# An antibody Fv against a MazF protein

The binder covers a patch of strands and loops on the target where nonpolar side chains lie among several lysines. The target is a MazF protein from Leptotrichiaceae, annotated as a transcriptional modulator of MazE/toxin. All structures and binding outcomes here come from computed models of the complex, not from measurement.

Target sequence: MSYKKYEILLINYDPFVGTEITKTRPNIVISSDIYNKLSNQLIAAPITSVHRQWGTRIDIDTKKTKGQIALDQMRSISSVRIVKKLDTLKDEETKKKITETLEIIFE

Starting heavy chain (HC) and light chain (LC): VH: QVQLVQSGAEVKKPGASVKVSCKASGYTAPIPLIHWVRQAPGQRLEWMGWIHLNSGATRYSQKFQDRVTITRDTSTTTAYMELSSLRSEDTAVYYCALELHLDDTSVEVIWGQGTMVTVSS VL: DIVMTQSPDSLAVSLGERATINCKSSQSLQIPGANMNYLAWYQQKPGQPPNLLIYWASDRASGVPDRFSGSGSGTDFTLTISSLQAEDVAVYYCHQDNPSSQTFGGGTKVEIK

Structure prediction before any mutation:
Amino acid sequence: MSYKKYEILLINYDPFVGTEITKTRPNIVISSDIYNKLSNQLIAAPITSVHRQWGTRIDIDTKKTKGQIALDQMRSISSVRIVKKLDTLKDEETKKKITETLEIIFE
Amino acid sequence: QVQLVQSGAEVKKPGASVKVSCKASGYTAPIPLIHWVRQAPGQRLEWMGWIHLNSGATRYSQKFQDRVTITRDTSTTTAYMELSSLRSEDTAVYYCALELHLDDTSVEVIWGQGTMVTVSS
Amino acid sequence: DIVMTQSPDSLAVSLGERATINCKSSQSLQIPGANMNYLAWYQQKPGQPPNLLIYWASDRASGVPDRFSGSGSGTDFTLTISSLQAEDVAVYYCHQDNPSSQTFGGGTKVEIK
Repeated sequence: MSYKKYEILLINYDPFVGTEITKTRPNIVISSDIYNKLSNQLIAAPITSVHRQWGTRIDIDTKKTKGQIALDQMRSISSVRIVKKLDTLKDEETKKKITETLEIIFE
Repeated sequence: QVQLVQSGAEVKKPGASVKVSCKASGYTAPIPLIHWVRQAPGQRLEWMGWIHLNSGATRYSQKFQDRVTITRDTSTTTAYMELSSLRSEDTAVYYCALELHLDDTSVEVIWGQGTMVTVSS
Repeated sequence: DIVMTQSPDSLAVSLGERATINCKSSQSLQIPGANMNYLAWYQQKPGQPPNLLIYWASDRASGVPDRFSGSGSGTDFTLTISSLQAEDVAVYYCHQDNPSSQTFGGGTKVEIK
């Protein structure tokens, strides 16, 4: 079972069997469909309501989500942490910004 | 067509355990959550926990976490709920419910038929 | 746990008239970073399992007639049946469905007046 690039997923950051208060946040999948299919993990960046004027922050406004994609906080996420699908990013201009920003980060 | 079929009614004595099965079929979504929810006669619905059928991740209600174990068998797409140390107040209909997140971002929740568990001496 | 309070406990409405059910949570149900709330509405008829009507506070589930609508955010939510039909006689539950811990309201019984 695989997740798609640009899906917006609700991800649980709590330990799998821990007792701490659950912190669940929307995240956008930035890893490719091929990577996601071959792995039980994916690379995703959280969507935050806290706005920053940083080059690694990209505004997002979909039907279900609004805020900034925090590419500076991207991480590898185990599939066990995915609990809901919220939306899918379809705006091509925003997708292009994500790709360009990732190229800058890893240049 | 998506279906959930639960195991049959059970009569148990106080202190025993019960294990209810829920077989899911006919779905094709990547995030299939099975919830366990009970309803005592004349009472509100009460959430017990969920399991992610593909990843095996679980979450339990604080009220039930010491007595409930939710498991799955991926080969048969079946979830199980085991409740231990039964008391008379555990008499209820136990439902499983499949929460699906579809490709068009819509949500479906399909319920099993329910399993009556009666706890009496 | 988040306490869910429904009002009224029961409601009698004439056929074709509007029915309004309120649900209040003890804490905000808003999903951080999203324009969404962890709030669903269910219909349950006697001897049957619940049936999903509304999810994320306002999204109608597939196959649910458009006379059912959900509204509200944060802590205050409403289910509206714009023109009550005979088949709408049921108990209605709000459900906060935060993945960490979930709670149902006490239910509202809707009857034909």

Numbering runs sequentially along each chain, not by an antibody scheme. Binder residues are marked HC or LC, and unmarked residues belong to the target.

## The K84 strand and its flanks

The first candidate changes HC I to V at position 31 and HC T to L at position 105. The result is a large predicted loss. In the starting design, HC I31 in CDR-H1 rests against Y3, I82, K84 and K85, while HC T105 in CDR-H3 touches D87. Valine may underfill the first site, and leucine puts a nonpolar group beside an acid. The variant cannot be placed reliably, however, and neither substitution can be singled out.

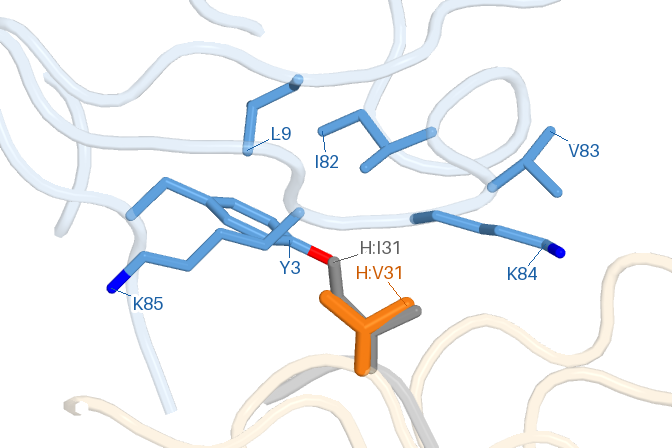
HC I to V at position 31 near target Y3, I82, K84 and K85, with the old side chain gray, the new one orange and target residues blue. Only one of the repeated predictions is pictured each time, with dashes for its possible hydrogen bonds; only those that persist from model to model count as bonds in the text.

Changing LC Y to F at position 38 makes no appreciable predicted difference. Both rings lie against L10 from CDR-L1, which suggests that the hydroxyl adds little. Elsewhere, HC P30 loses contact with M1 and HC H101 stops packing against K85. The starting design remains the best design so far.

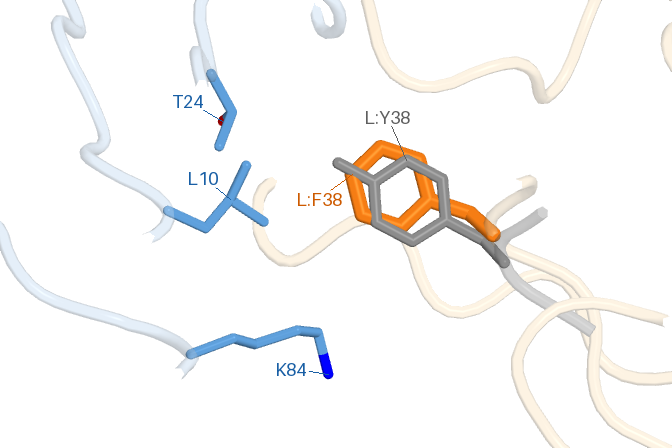
LC Y to F at position 38, with target L10, T24 and K84.

Next, HC I to Q at position 31 comes with HC T to F at position 58, a pair expected to hurt. Glutamine brings a polar amide to the site between Y3 and K84, where isoleucine offers hydrocarbon. HC T58, in CDR-H2, has no consistent target contact to lose. The amide may be a poor match, but the modelled placement is uncertain and phenylalanine could also contribute.

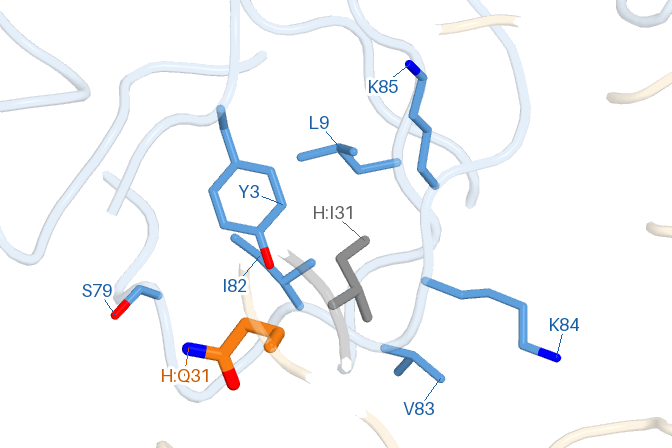
HC I to Q at position 31, with target Y3, I82, K84 and K85.

A single substitution, HC E to T at position 99, is expected to hurt badly. HC E99 in CDR-H3 forms a salt bridge with K84, which the shorter, uncharged threonine cannot reproduce. No dependable binding geometry emerges for the variant, so the likely inference is that this charge pair helps anchor the complex.

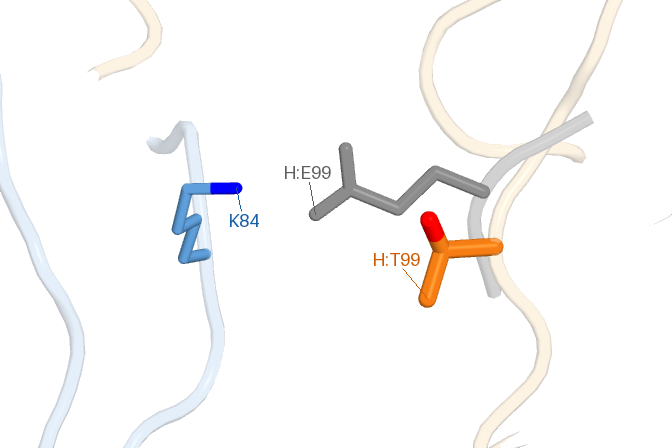
HC E to T at position 99 beside target K84, with the variant laid onto the earlier design's pose.

## Around the rim: K64, V80 and Y3

Combining LC N to T at position 35 with LC D to E at position 97 leaves predicted binding about level. The backbone hydrogen bond between LC position 35 and K64 survives, and threonine adds packing and another bond to that backbone. Either acid at LC position 97 only grazes K84. HC D103 gains a salt bridge with K85 but approaches the like-charged E7, while HC P30 loses Y3 and HC I31 loses I82. These shifts may cancel, and the pair is not kept.

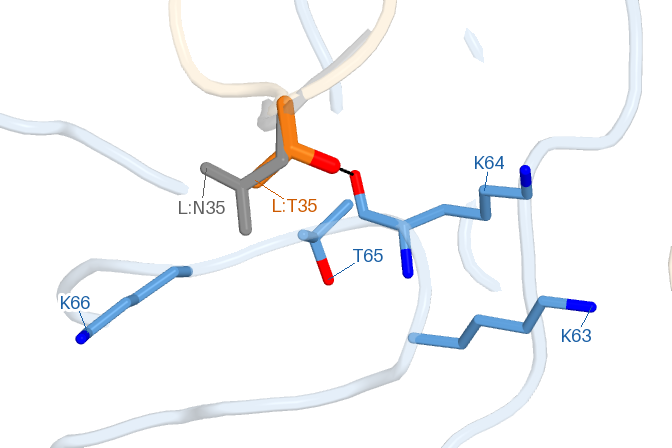
LC N to T at position 35, with target K63, K64, T65 and K66.

With HC L to Y at position 33 and HC L to I at position 102, the predicted loss is large. The original leucines only brush V83 and K85, respectively, so lost contacts explain little, and the new arrangement is unresolved. A bulky ring or a branch nearer the backbone might disturb the loops.

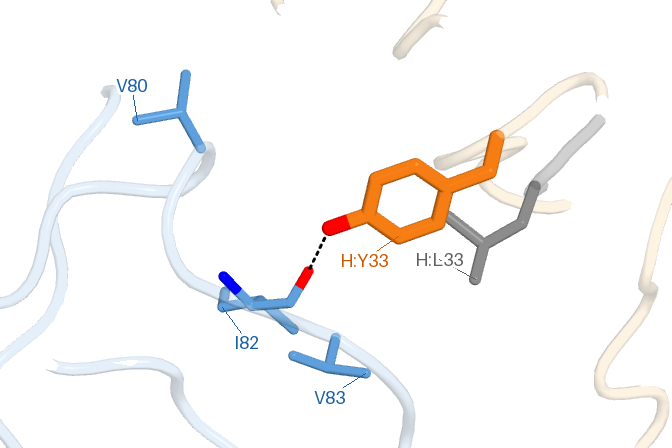
HC L to Y at position 33, with target V80, I82 and V83.

Another candidate pairs HC S to D at position 55 with LC P to H at position 99, for a steep predicted loss. HC S55 sits against V80, and LC P99 in CDR-L3 fits against L10, V83 and K84. Charge beside valine, or a larger polar ring in place of proline, could spoil these largely nonpolar contacts. The model settles on no trustworthy pose to check this against.

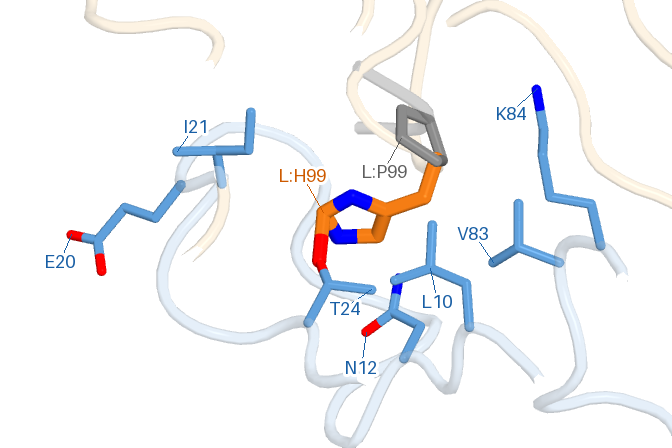
LC P to H at position 99, with target L10, V83 and K84.

Substituting HC I to L at position 31 together with HC D to K at position 103 is expected to hurt. Leucine keeps the nonpolar character of HC I31 but changes its shape. HC D103 hydrogen bonds to K85 through the backbone, and lysine would put positive charge near that lysine. Either could matter, and the variant's position on the target is in doubt.

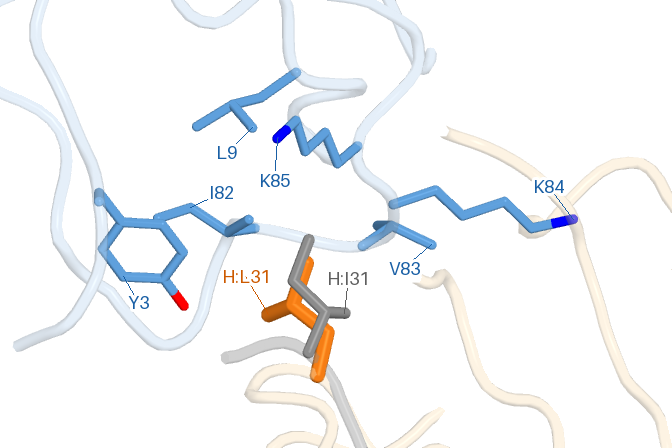
HC I to L at position 31, with target Y3, I82, K84 and K85.

HC P to W at position 30 and HC S to L at position 55 together bring a large predicted loss. HC P30 touches M1 and Y3 and makes a backbone hydrogen bond to Y3, while HC S55 adjoins V80. Both replacements are bulkier, so crowding is plausible, though no reliable complex is obtained. The starting design is still the best design so far.

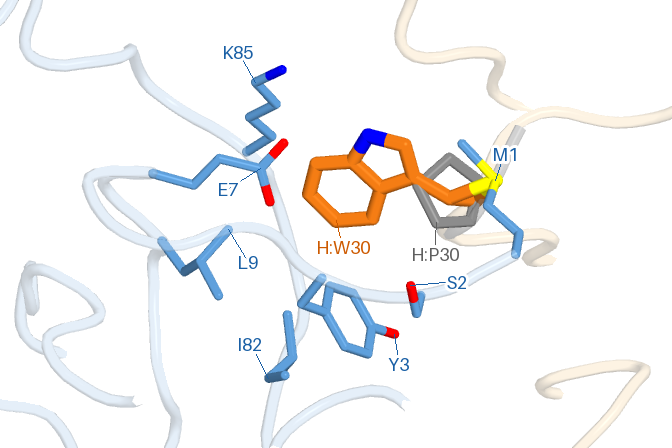
HC P to W at position 30, with target M1, Y3, I82 and K85.

## The L86 patch and the heavy-chain edges

In CDR-L1, LC A to M at position 34 joins LC Y to L at position 38. The predicted gain is large. Alanine only skims P26, K64 and T65, whereas methionine nestles against I8, P26, T65 and L86. LC L38 gives up the ring's contact with L10 and just brushes I21. Among other shifts, LC I31 gains L86, HC T105 hydrogen bonds to K64, and HC R59 bonds to the V17 backbone, while HC P30 and HC I31 lose some contacts. Filling a nonpolar hollow is a plausible explanation, but the credit belongs to the pair. Both are carried forward.

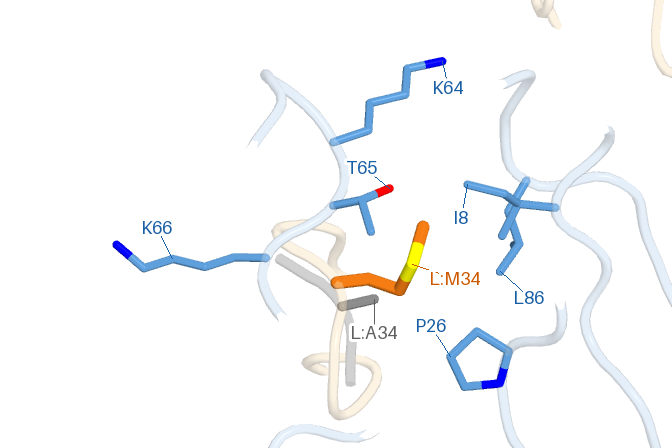
LC A to M at position 34, with target I8, P26, T65 and L86.

On that background, HC T to I at position 58 is expected to help. Neither residue makes a persistent target contact, so the effect is presumably indirect. HC P30 regains M1 and its hydrogen bond to Y3, and HC I31 regains I82, although HC R59 releases V17. This becomes the best design so far.

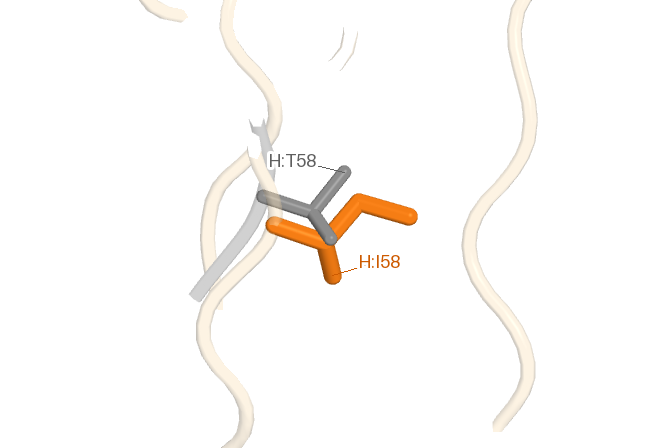
HC T to I at position 58, with no target residue close enough to draw.

The following candidate makes HC T to D at position 105 and LC D to N at position 97, giving a predicted gain. HC T105 touches D87 and bonds to K64. Aspartate trades that bond for a salt bridge with K85 and hydrogen bonds to the side chain and backbone of T88, despite lying near the like-charged D87. LC D97 has by now formed a salt bridge with K84, which asparagine gives up. HC R59 also meets F16, and LC S100 stops packing against T22. The new polar network may outweigh the costs, though neither substitution is tested alone. Both are kept.

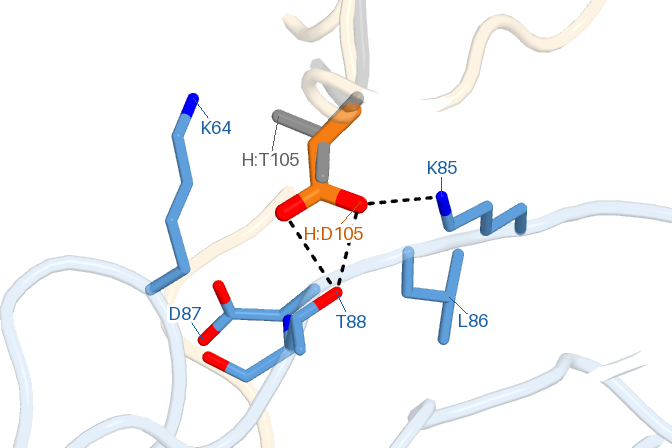
HC T to D at position 105, with target K64, K85, L86, D87 and T88.

## Backbone contacts at K85 and K66

HC D to Q at position 103 with LC P to T at position 32 is expected to neither help nor hurt. Glutamine retains the backbone hydrogen bond to K85, which needs no particular side chain. LC position 32 stays at the fringe of P26, I47 and S49. The best design so far is unchanged.

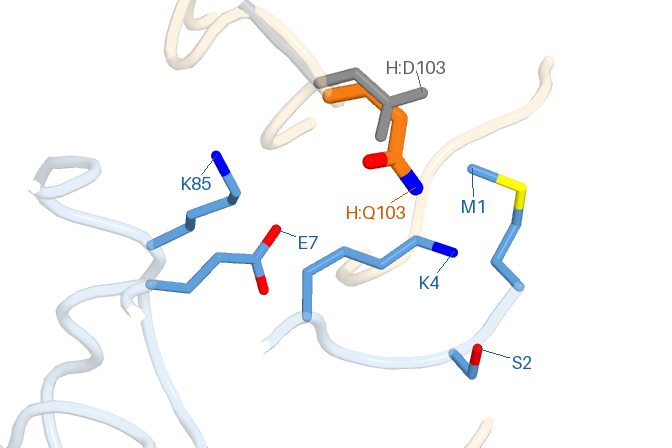
HC D to Q at position 103, with target K4, E7 and K85.

Changing LC G to L at position 33 and LC N to Y at position 35 is expected to hurt greatly. The backbone-to-backbone bonds with K66 and K64 persist. Leucine adds contacts with P26, I47, T48 and S49, and tyrosine lies along K63, K64 and K66. However, the bond to the K63 backbone disappears, LC I31 loses P26, and LC M34 loses I8. The added bulk may unseat the loop, despite a new bond from HC R59 to the G18 backbone. The pair is dropped.

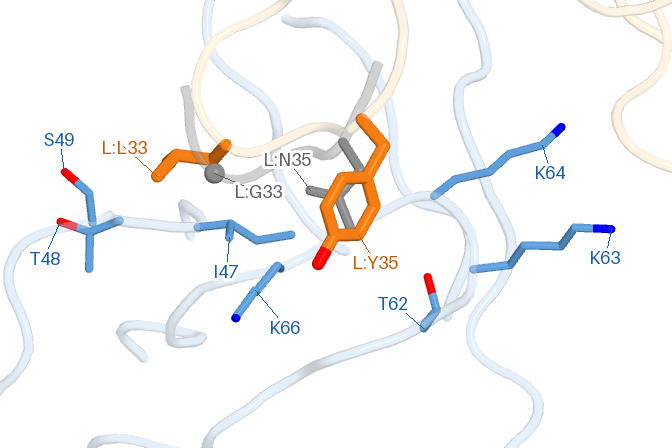
LC G to L at position 33 and N to Y at position 35, with target I47, T48, S49, K63, K64 and K66.

## The whole interface

The best design overall carries HC I58, HC D105, LC M34, LC L38 and LC N97. Its modelled interface is confident, with a large predicted gain over the start.

Final sequences: VH: QVQLVQSGAEVKKPGASVKVSCKASGYTAPIPLIHWVRQAPGQRLEWMGWIHLNSGAIRYSQKFQDRVTITRDTSTTTAYMELSSLRSEDTAVYYCALELHLDDDSVEVIWGQGTMVTVSS VL: DIVMTQSPDSLAVSLGERATINCKSSQSLQIPGMNMNLLAWYQQKPGQPPNLLIYWASDRASGVPDRFSGSGSGTDFTLTISSLQAEDVAVYYCHQNNPSSQTFGGGTKVEIK

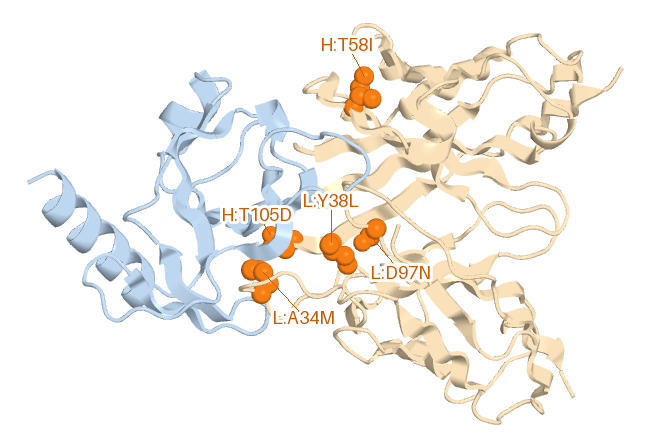
The final complex, with the target pale blue, the binder pale orange and side chains that differ from the start as orange spheres.

The predictions favor acids facing the target's lysines. The evidence is clearest for HC E99 at K84, while HC D105 meets K85 and LC D59 meets K64. They also favor fitted nonpolar side chains: LC M34 against I8, P26 and L86, accompanied by LC L38; HC I31 between Y3 and K85; and HC W50 and LC P99 against V83. Isoleucine is preferred to threonine at HC position 58, away from the contact surface.

Backbone bonds from CDR-H3 to K85 and from CDR-L1 to K64 and K66 complete the modelled interface. The predictions argue against removing the HC E99 charge. More tentatively, since these substitutions come in pairs, they disfavor replacing HC I31 or LC P99 and adding bulk at HC positions 30, 33 and 55 or LC positions 33 and 35.